Side-chain substitutions in a nanobody designed against YlqD

A lone tyrosine marked the site on the YlqD protein from Bacillales, among leucines and charged residues contributed by helices, strands and a loop. All structures and outcomes here were computed rather than measured, so every effect on binding is a prediction.

Target sequence: MKILQTATVKQILTEKSKRKLLETYMERKTQLLKECEQLRFEARKIEKSKKFQQAGLTANFEKETDRRKEKIKLLEFQIEQLHMLPLGSELKEKEVQAVVEIGIGDTWDEVSANKTIIIEDGVVKEIR

Starting nanobody: QVQLVESGGGMVQPGGSLRLSCAASGFTISEYIMSWVRRAPGKGPEWVSSIIDERGNTLYADSVKGRFTISRDNAKNTLYLQMNSLKPEDTALYYCAKFSLIGGILSIDWGQGTQVTVSS

Predicted structure:
């Protein structure tokens, strides 16, 4: 007889997976910093050429810059927290549905226990 | 709906002991990496200890090894930190933290913290 169970998927934080996450965050931060500099440069250009007519446009550039600064703060926090997390940590990512076969004579506690799938650098390392 | 409520902080003399608790609701603590993180006055966050897997394997910062013990009670959905041989440099606001991946990005949920003060 087949039954449905939830299985939990966890990722192991390795040196490789940590480095990839850190690189992703750093690239995104760098891009946001470049966008802030571009917005500041465009705002100064408009201010110098048509200052009294562009007051509302300058406020819009400030708002867009502030949105990016808030994203940068979030990324900086995430980078700090990634560094606090020890290697070998098992990070829960998602749940999947599993089909489990049961039969007469099976130990109920063993067959009814939810499974955990451990992934290390893209490979299923352990199922427990 | 995720909530983490730390308690058990207080004032204690050097050499004393405290046991911190973190009551979790809205999730099952055994499914996630659970950590203690502390913030001393004027300093950034410092990782203290984690339970890193379902088996209950633990890791400690060098500064607390042999003095602190992290544990959890899955039936009560509660994380603990037993702190022994406390020193003035352990004075900090202690936070309970839940680590997970959401869309491949590290996500952390924090409690409000509980104050530990070690002084004569």
């Amino acid at each position: 007889m087949k039954i449905l169970q939830t299985a939990t998927v966890k990722q192991i934080l390795t040196e490789k997976s940590k480095r990839k996450l850190l690189e992703t965050y750093m690239e995104r931060k760098t891009q946001l910093l470049k966008e802030c500099e571009q917005l500041r440069f465009e705002a100064r250009k408009i201010e110098k050429s048509k200052k009294f007519q562009q007051a509302g446009l300058t406020a819009n550039f400030e708002k867009e810059t502030d949105r990016r600064k808030e994203k940068i703060k979030l990324l900086e926090f995430q980078i700090e927290q990634l560094h606090m997390l020890p290697l070998g940590s098992e990070l829960k990512e998602k749940e999947v549905q599993a089909v489990v076969e049961i039969g007469i004579g099976d130990t109920w506690d063993e067959v009814s226990a939810n499974k955990t799938i451990i992934i290390e650098d893209g490979v299923v390392k352990e199922i427990r | 709906q995720v909530q983490l409520v730390e308690s058990g902080g207080g004032m204690v003399q050097p050499g004393g002991s405290l046991r911190l608790s973190c009551a979790a609701s809205g999730f099952t603590i055994s499914e996630y990496i659970m950590s203690w993180v502390r913030r001393a006055p004027g300093k950034g966050p410092e990782w203290v200890s984690s339970i890193i897997d379902e088996r209950g394997n633990t890791l400690y910062a060098d500064s607390v090894k042999g003095r602190f013990t992290i544990s959890r009670d899955n039936a009560k959905n509660t994380l603990y930190l037993q702190m022994n041989s406390l020193k003035p440099e352990d004075t900090a606001l202690y936070y309970c933290a839940k680590f997970s991946l959401i869309g491949g990005i590290l996500s952390i949920d924090w409690g409000q913290g509980t104050q530990v003060t070690v002084s004569s």

Numbering ran sequentially along each chain, without an antibody scheme. All substitutions were in the binder.

Trial 1. With I to T at position 33 (CDR1) and L to K at position 106 (CDR3), predicted affinity was lower than for the start. Binder I33 had rested against target L85, S89, E90 and L91, and binder L106 against target L82 and L91. The variant could not be placed reliably. Polar groups probably suited these leucines poorly, though neither substitution was isolated.

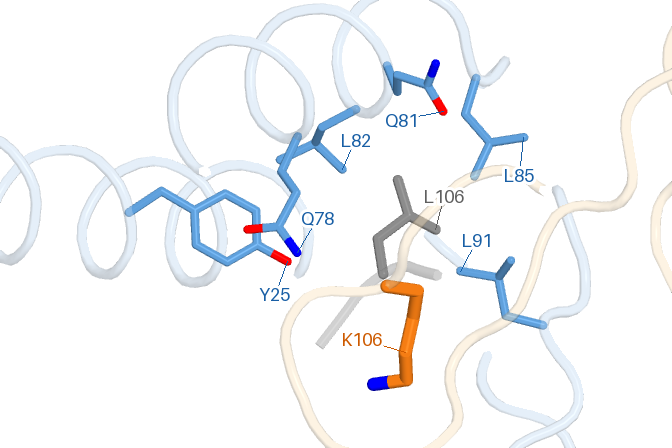
L to K at position 106, overlaid on the earlier pose near target Y25, L82 and L91, with the old side chain gray, the new one orange and target residues blue. These views use one predicted model apiece and draw its polar contacts as dashes; the text goes by what most predictions agree on, which may be fewer bonds.

Trial 2. I to N at position 108 (CDR3) left predicted affinity about the same. A hydrogen bond to target Q81 replaced packing against that residue, apparently an even exchange. The start remained the running best.

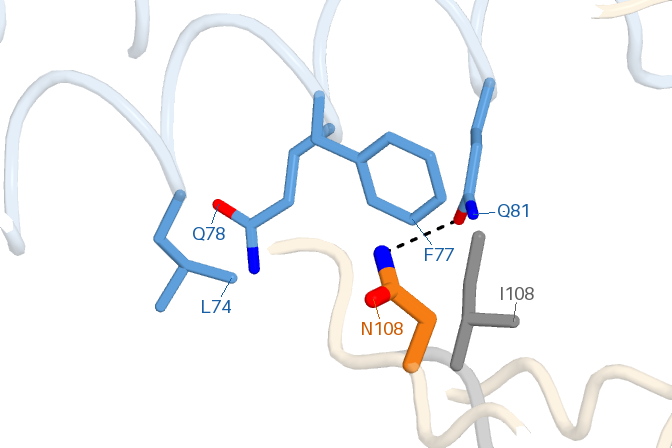
I to N at position 108, with target F77, Q78 and Q81.

Trial 3. E to S at position 54 (CDR2) made little difference to predicted binding and was not kept. The glutamate had formed a salt bridge with target K10, whereas serine only grazed target K10 and R128. That bridge seemed to contribute little.

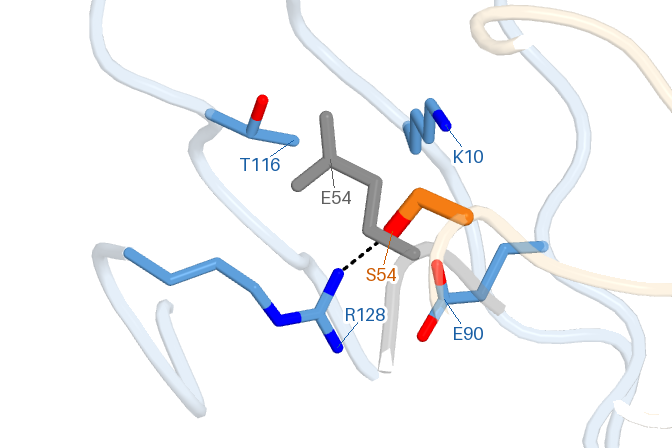
E to S at position 54, with target K10 and R128.

Trial 4. After D to R at position 53 (CDR2), predicted affinity was essentially unchanged. The aspartate had lain near the similarly charged target E90, and arginine merely brushed target L87, G88 and S89. Removing the possible repulsion brought no evident benefit, so the aspartate stayed.

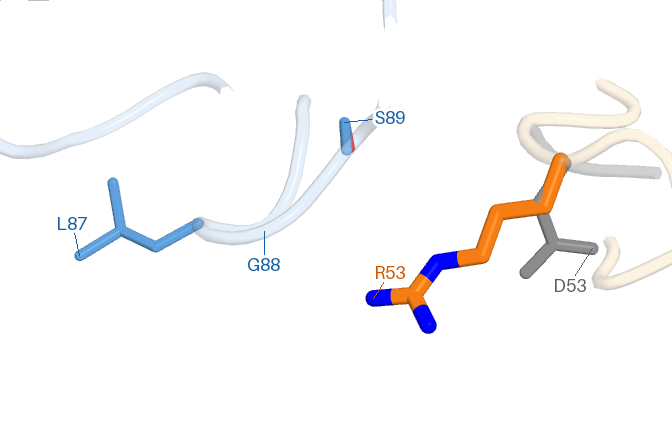
D to R at position 53, with the old binder overlaid on the new pose near target L87, G88 and S89.

Trial 5. The variant with R to D at position 55 (CDR2) and L to N at position 101 (CDR3) was predicted to bind far more weakly. Binder R55 had sat near the positive target R128. Binder L101 had contacted target Q11, L91 and E93, with a hydrogen bond between its backbone and that of target K92. No dependable pose emerged. Lost leucine packing was a plausible cause, although the substitutions were not separated.

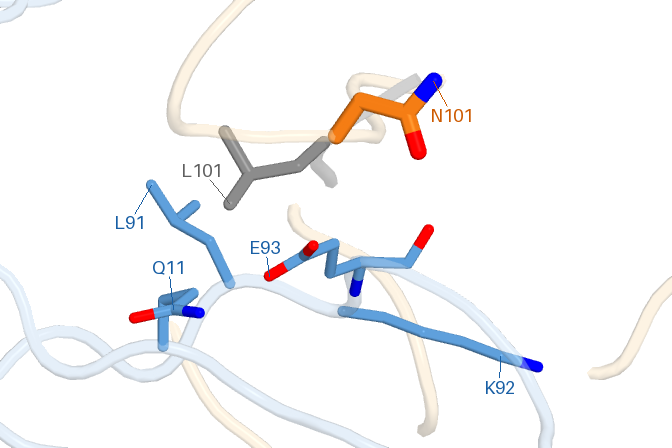
L to N at position 101, with target Q11, L91, K92 and E93.

Trial 6. I to E at position 105 (CDR3) gave higher predicted affinity and became the running best. Isoleucine had leaned on target Y25, whereas glutamate formed a salt bridge with target R28. The pose shifted, pairing binder R39 with target E70 and bringing binder F99 onto target F77, while binder L59 left target P86. The gain may have reflected a polar side chain suiting this spot, the new pose, or both.

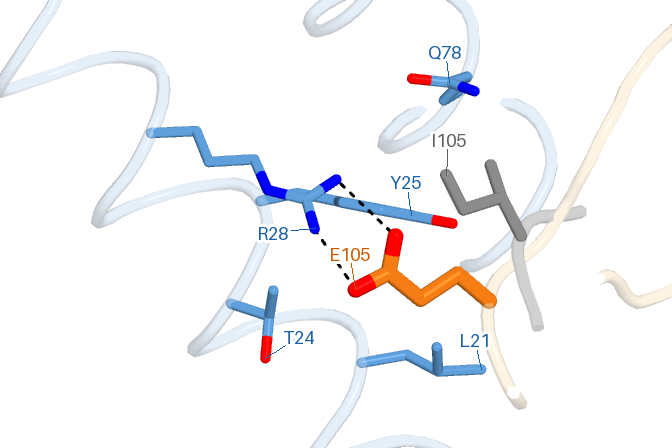
I to E at position 105, with target L21, Y25 and R28.

Trial 7. With I to S at position 102 and I to N at position 108, both in CDR3, the nanobody was predicted to bind more tightly, and both were carried forward. Position 102 made no stable contact before or after. Position 108 exchanged packing against target F77 for a hydrogen bond to target Q81, and binder F99 moved from target F77 to L85. The asparagine had been neutral in trial 2, so either the serine or the altered background might have mattered.

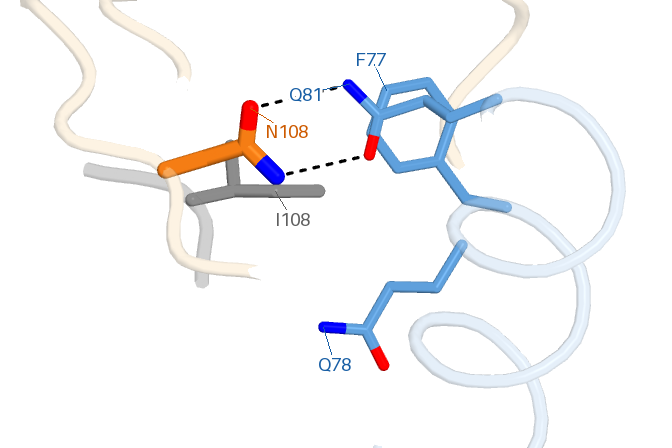
I to N at position 108, with target F77, Q78 and Q81.

Trial 8. I to Y at position 33 and L to K at position 106 left predicted affinity far lower than that of the running best. Binder I33 had contacted target L85 and L91, and binder L106 target Y25, Q78 and L82. The variant's placement was uncertain. Both variants carrying this lysine had fared poorly, suggesting a cost of burying charge, though the bulky tyrosine could also have contributed.

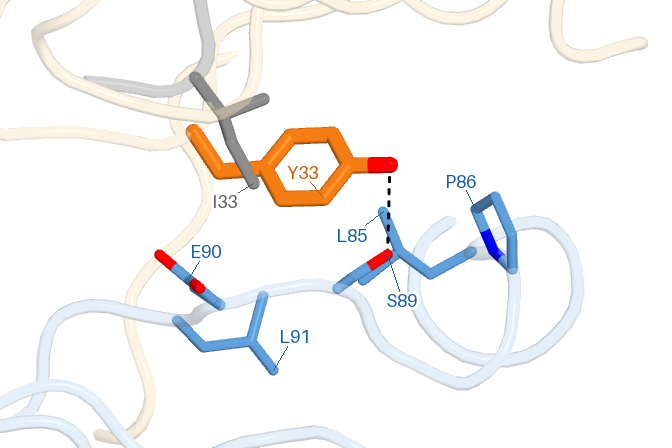
I to Y at position 33, with target L85 and L91.

Trial 9. Combining L to R at position 101 with L to V at position 106 gave a design predicted to bind far more weakly. In a shifted pose, arginine still touched target E93 but lost target Q11, L91 and the backbone bond to K92. Valine met target L74 instead of Y25, Q78 and L82. Together, a charged and a shortened side chain apparently unseated CDR3.

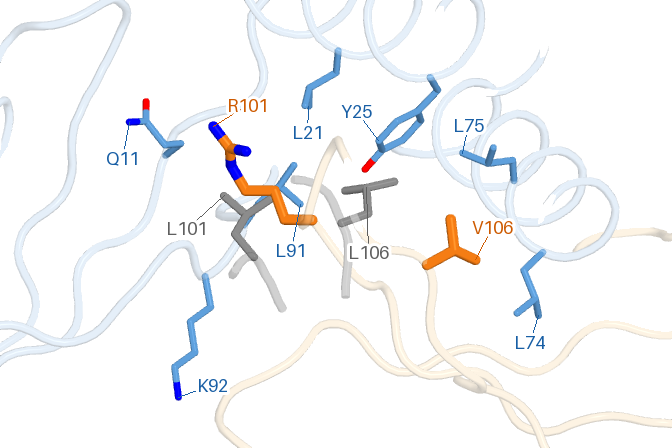
L to R at position 101 and L to V at position 106, with target Y25, L74, L91 and K92.

Trial 10. Predicted affinity was much lower after I to R at position 52 (CDR2) and S to G at position 100 (CDR3). Position 52 traded nonpolar contact with target P86 for a hydrogen bond to the backbone of target G88. Position 100 hardly touched the target in either form. Lost packing or a more flexible CDR3 could have accounted for the drop.

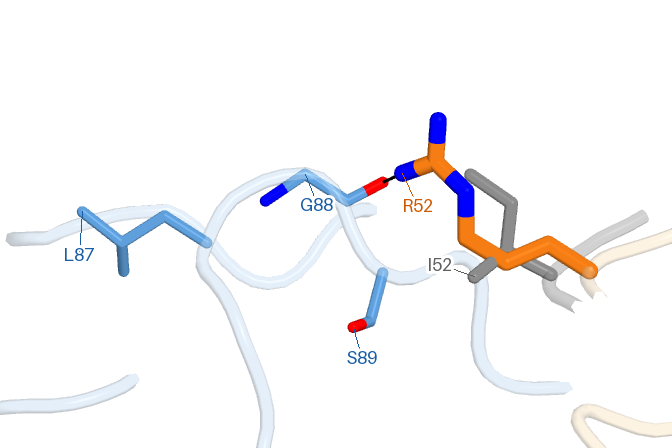
I to R at position 52, with the old binder overlaid on the new pose near target L87, G88 and S89.

Trial 11. Y to W at position 32 (CDR1) sharply lowered predicted affinity. Tryptophan still lay against target K92 but lacked the tyrosine's hydrogen bond to it. Backbone bonds from binder L101 to target K92 and from binder G104 to target E93 also disappeared. The larger ring, with no hydroxyl, seemed to disturb the fit along this target strand.

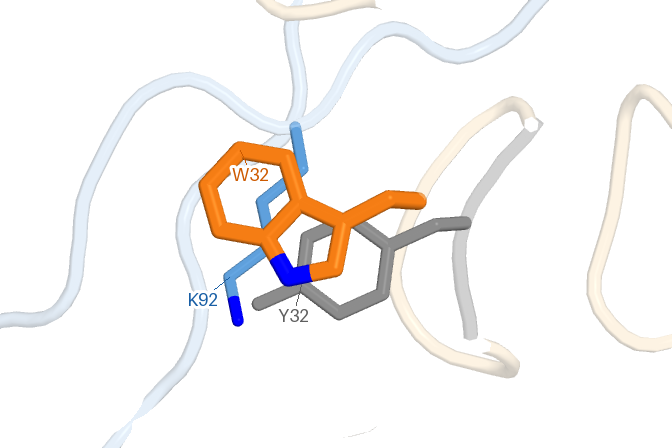
Y to W at position 32, with target K92.

Trial 12. With I to V at position 33 and E to R at position 105, predicted binding was about as tight, and the running best stood. Valine kept contact with target L91 and exchanged target L85 for S89 and E90. Arginine replaced the salt bridge to target R28 with a nearby like charge. The pose shifted, bringing binder V37 and P45 onto target M84, which perhaps compensated. The bridge therefore did not appear essential.

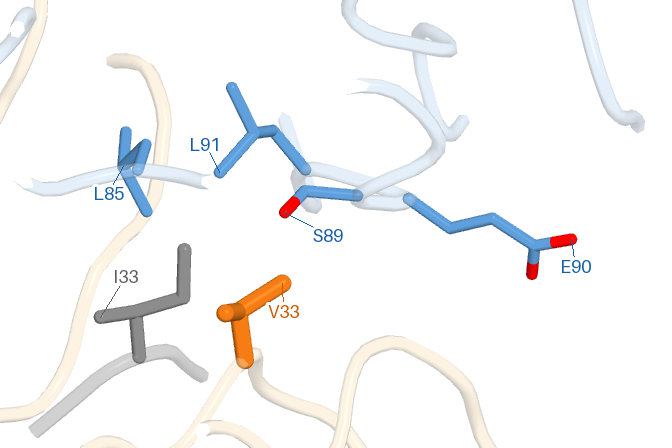
I to V at position 33, with target L85, S89, E90 and L91.

Trial 13. L to E at position 59 (CDR2) and G to T at position 104 (CDR3) produced far lower predicted affinity. Glutamate settled against target P86, which leucine had only skimmed. Threonine gave up the glycine's backbone bond to target E93 and engaged target L21, Y25 and R28. The pose moved, and framework contacts with target F77 and E70 were lost, possibly outweighing the new ones.

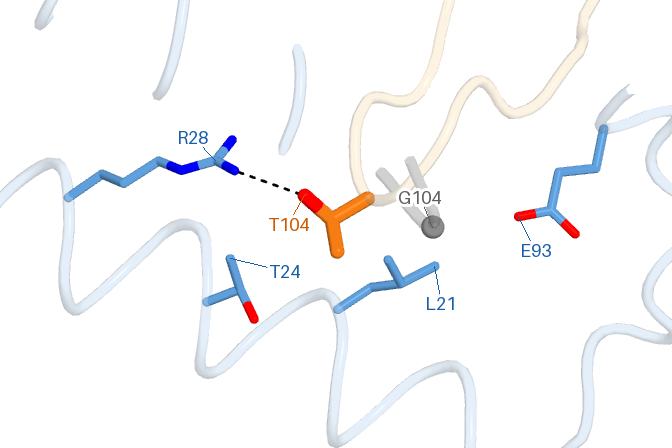
G to T at position 104, with target L21, R28 and E93.

Trial 14. The design with N to S at position 57 (CDR2) and F to L at position 99 (CDR3) was predicted to bind more tightly and became the running best. Neither residue at position 57 had a persistent target contact. Leucine kept the phenylalanine's contacts with target Q81 and L85 and added target L91. A better aliphatic fit was a reasonable explanation, although this substitution was not tested alone.

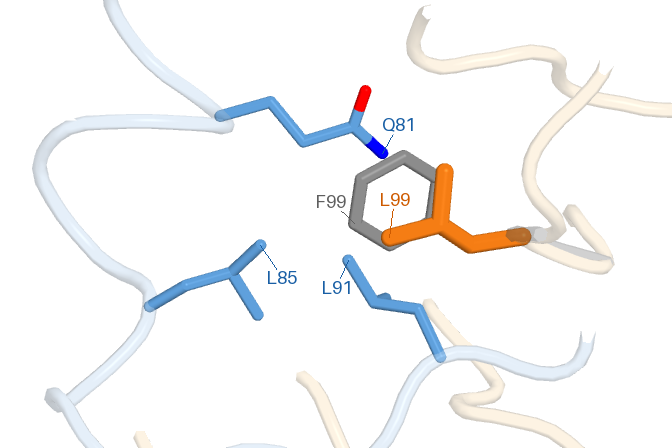
F to L at position 99, with target Q81, L85 and L91.

Trial 15. I to A at position 33 and L to V at position 106 lowered predicted affinity. Alanine no longer reached target L85. Valine preserved the backbone hydrogen bonds to target Y25 and Q78 but lost the packing against target Y25, Q81 and L82. One or both side chains were probably too short.

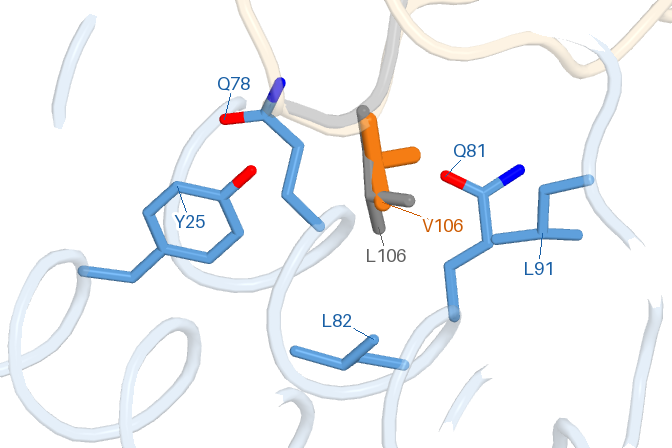
L to V at position 106, with target Y25, Q78, Q81 and L82.

Trial 16. After I to F at position 52 and G to L at position 104, the nanobody was predicted to bind more weakly. Phenylalanine added target L85 to the existing P86 contact. Leucine met target Q11, where glycine had lightly touched target L21 and E93. However, binder I33 lost target L85 and binder E54 lost its bridge to target K10, suggesting that the added bulk displaced other contacts.

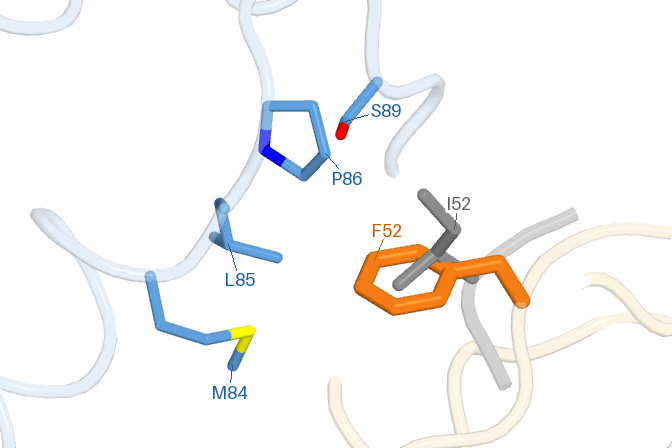
I to F at position 52, with target M84, L85 and P86.

The overall best design came from trial 14 and was predicted to bind far more tightly than the start. Its new residues were S57, L99, S102, E105 and N108.

Final nanobody: QVQLVESGGGMVQPGGSLRLSCAASGFTISEYIMSWVRRAPGKGPEWVSSIIDERGSTLYADSVKGRFTISRDNAKNTLYLQMNSLKPEDTALYYCAKLSLSGGELSNDWGQGTQVTVSS

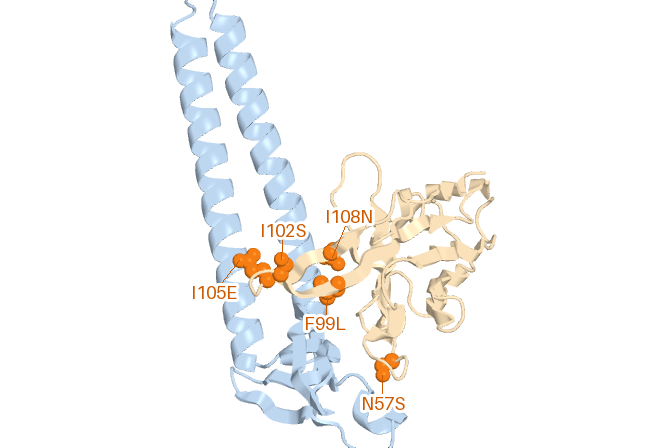
The final complex, with the target pale blue, the binder pale orange and side chains differing from the start as orange spheres.

The predictions favored aliphatic side chains over the target's nonpolar patch of L82, L85, P86 and L91: leucine at binder positions 99, 101 and 106, and isoleucine at 33 and 52. Valine at 33 was tolerated in one pairing. Binder framework residues V37, P45, W47 and W110 extended this surface over target F77 and M84, but were never varied.

Among polar contacts, the predictions favored binder Y32 and the backbone of binder L101 hydrogen bonding to target K92. The best design also placed binder E105 by target R28 and binder N108 by target Q81, although the salt bridges at binder positions 54 and 105 appeared replaceable. The clearest thing to avoid was tryptophan at binder position 32. Evidence from paired substitutions also weighed against polar or charged residues at 101, lysine or valine at 106, threonine, tyrosine or alanine at 33, larger residues at 52, and replacing the glycine at 104.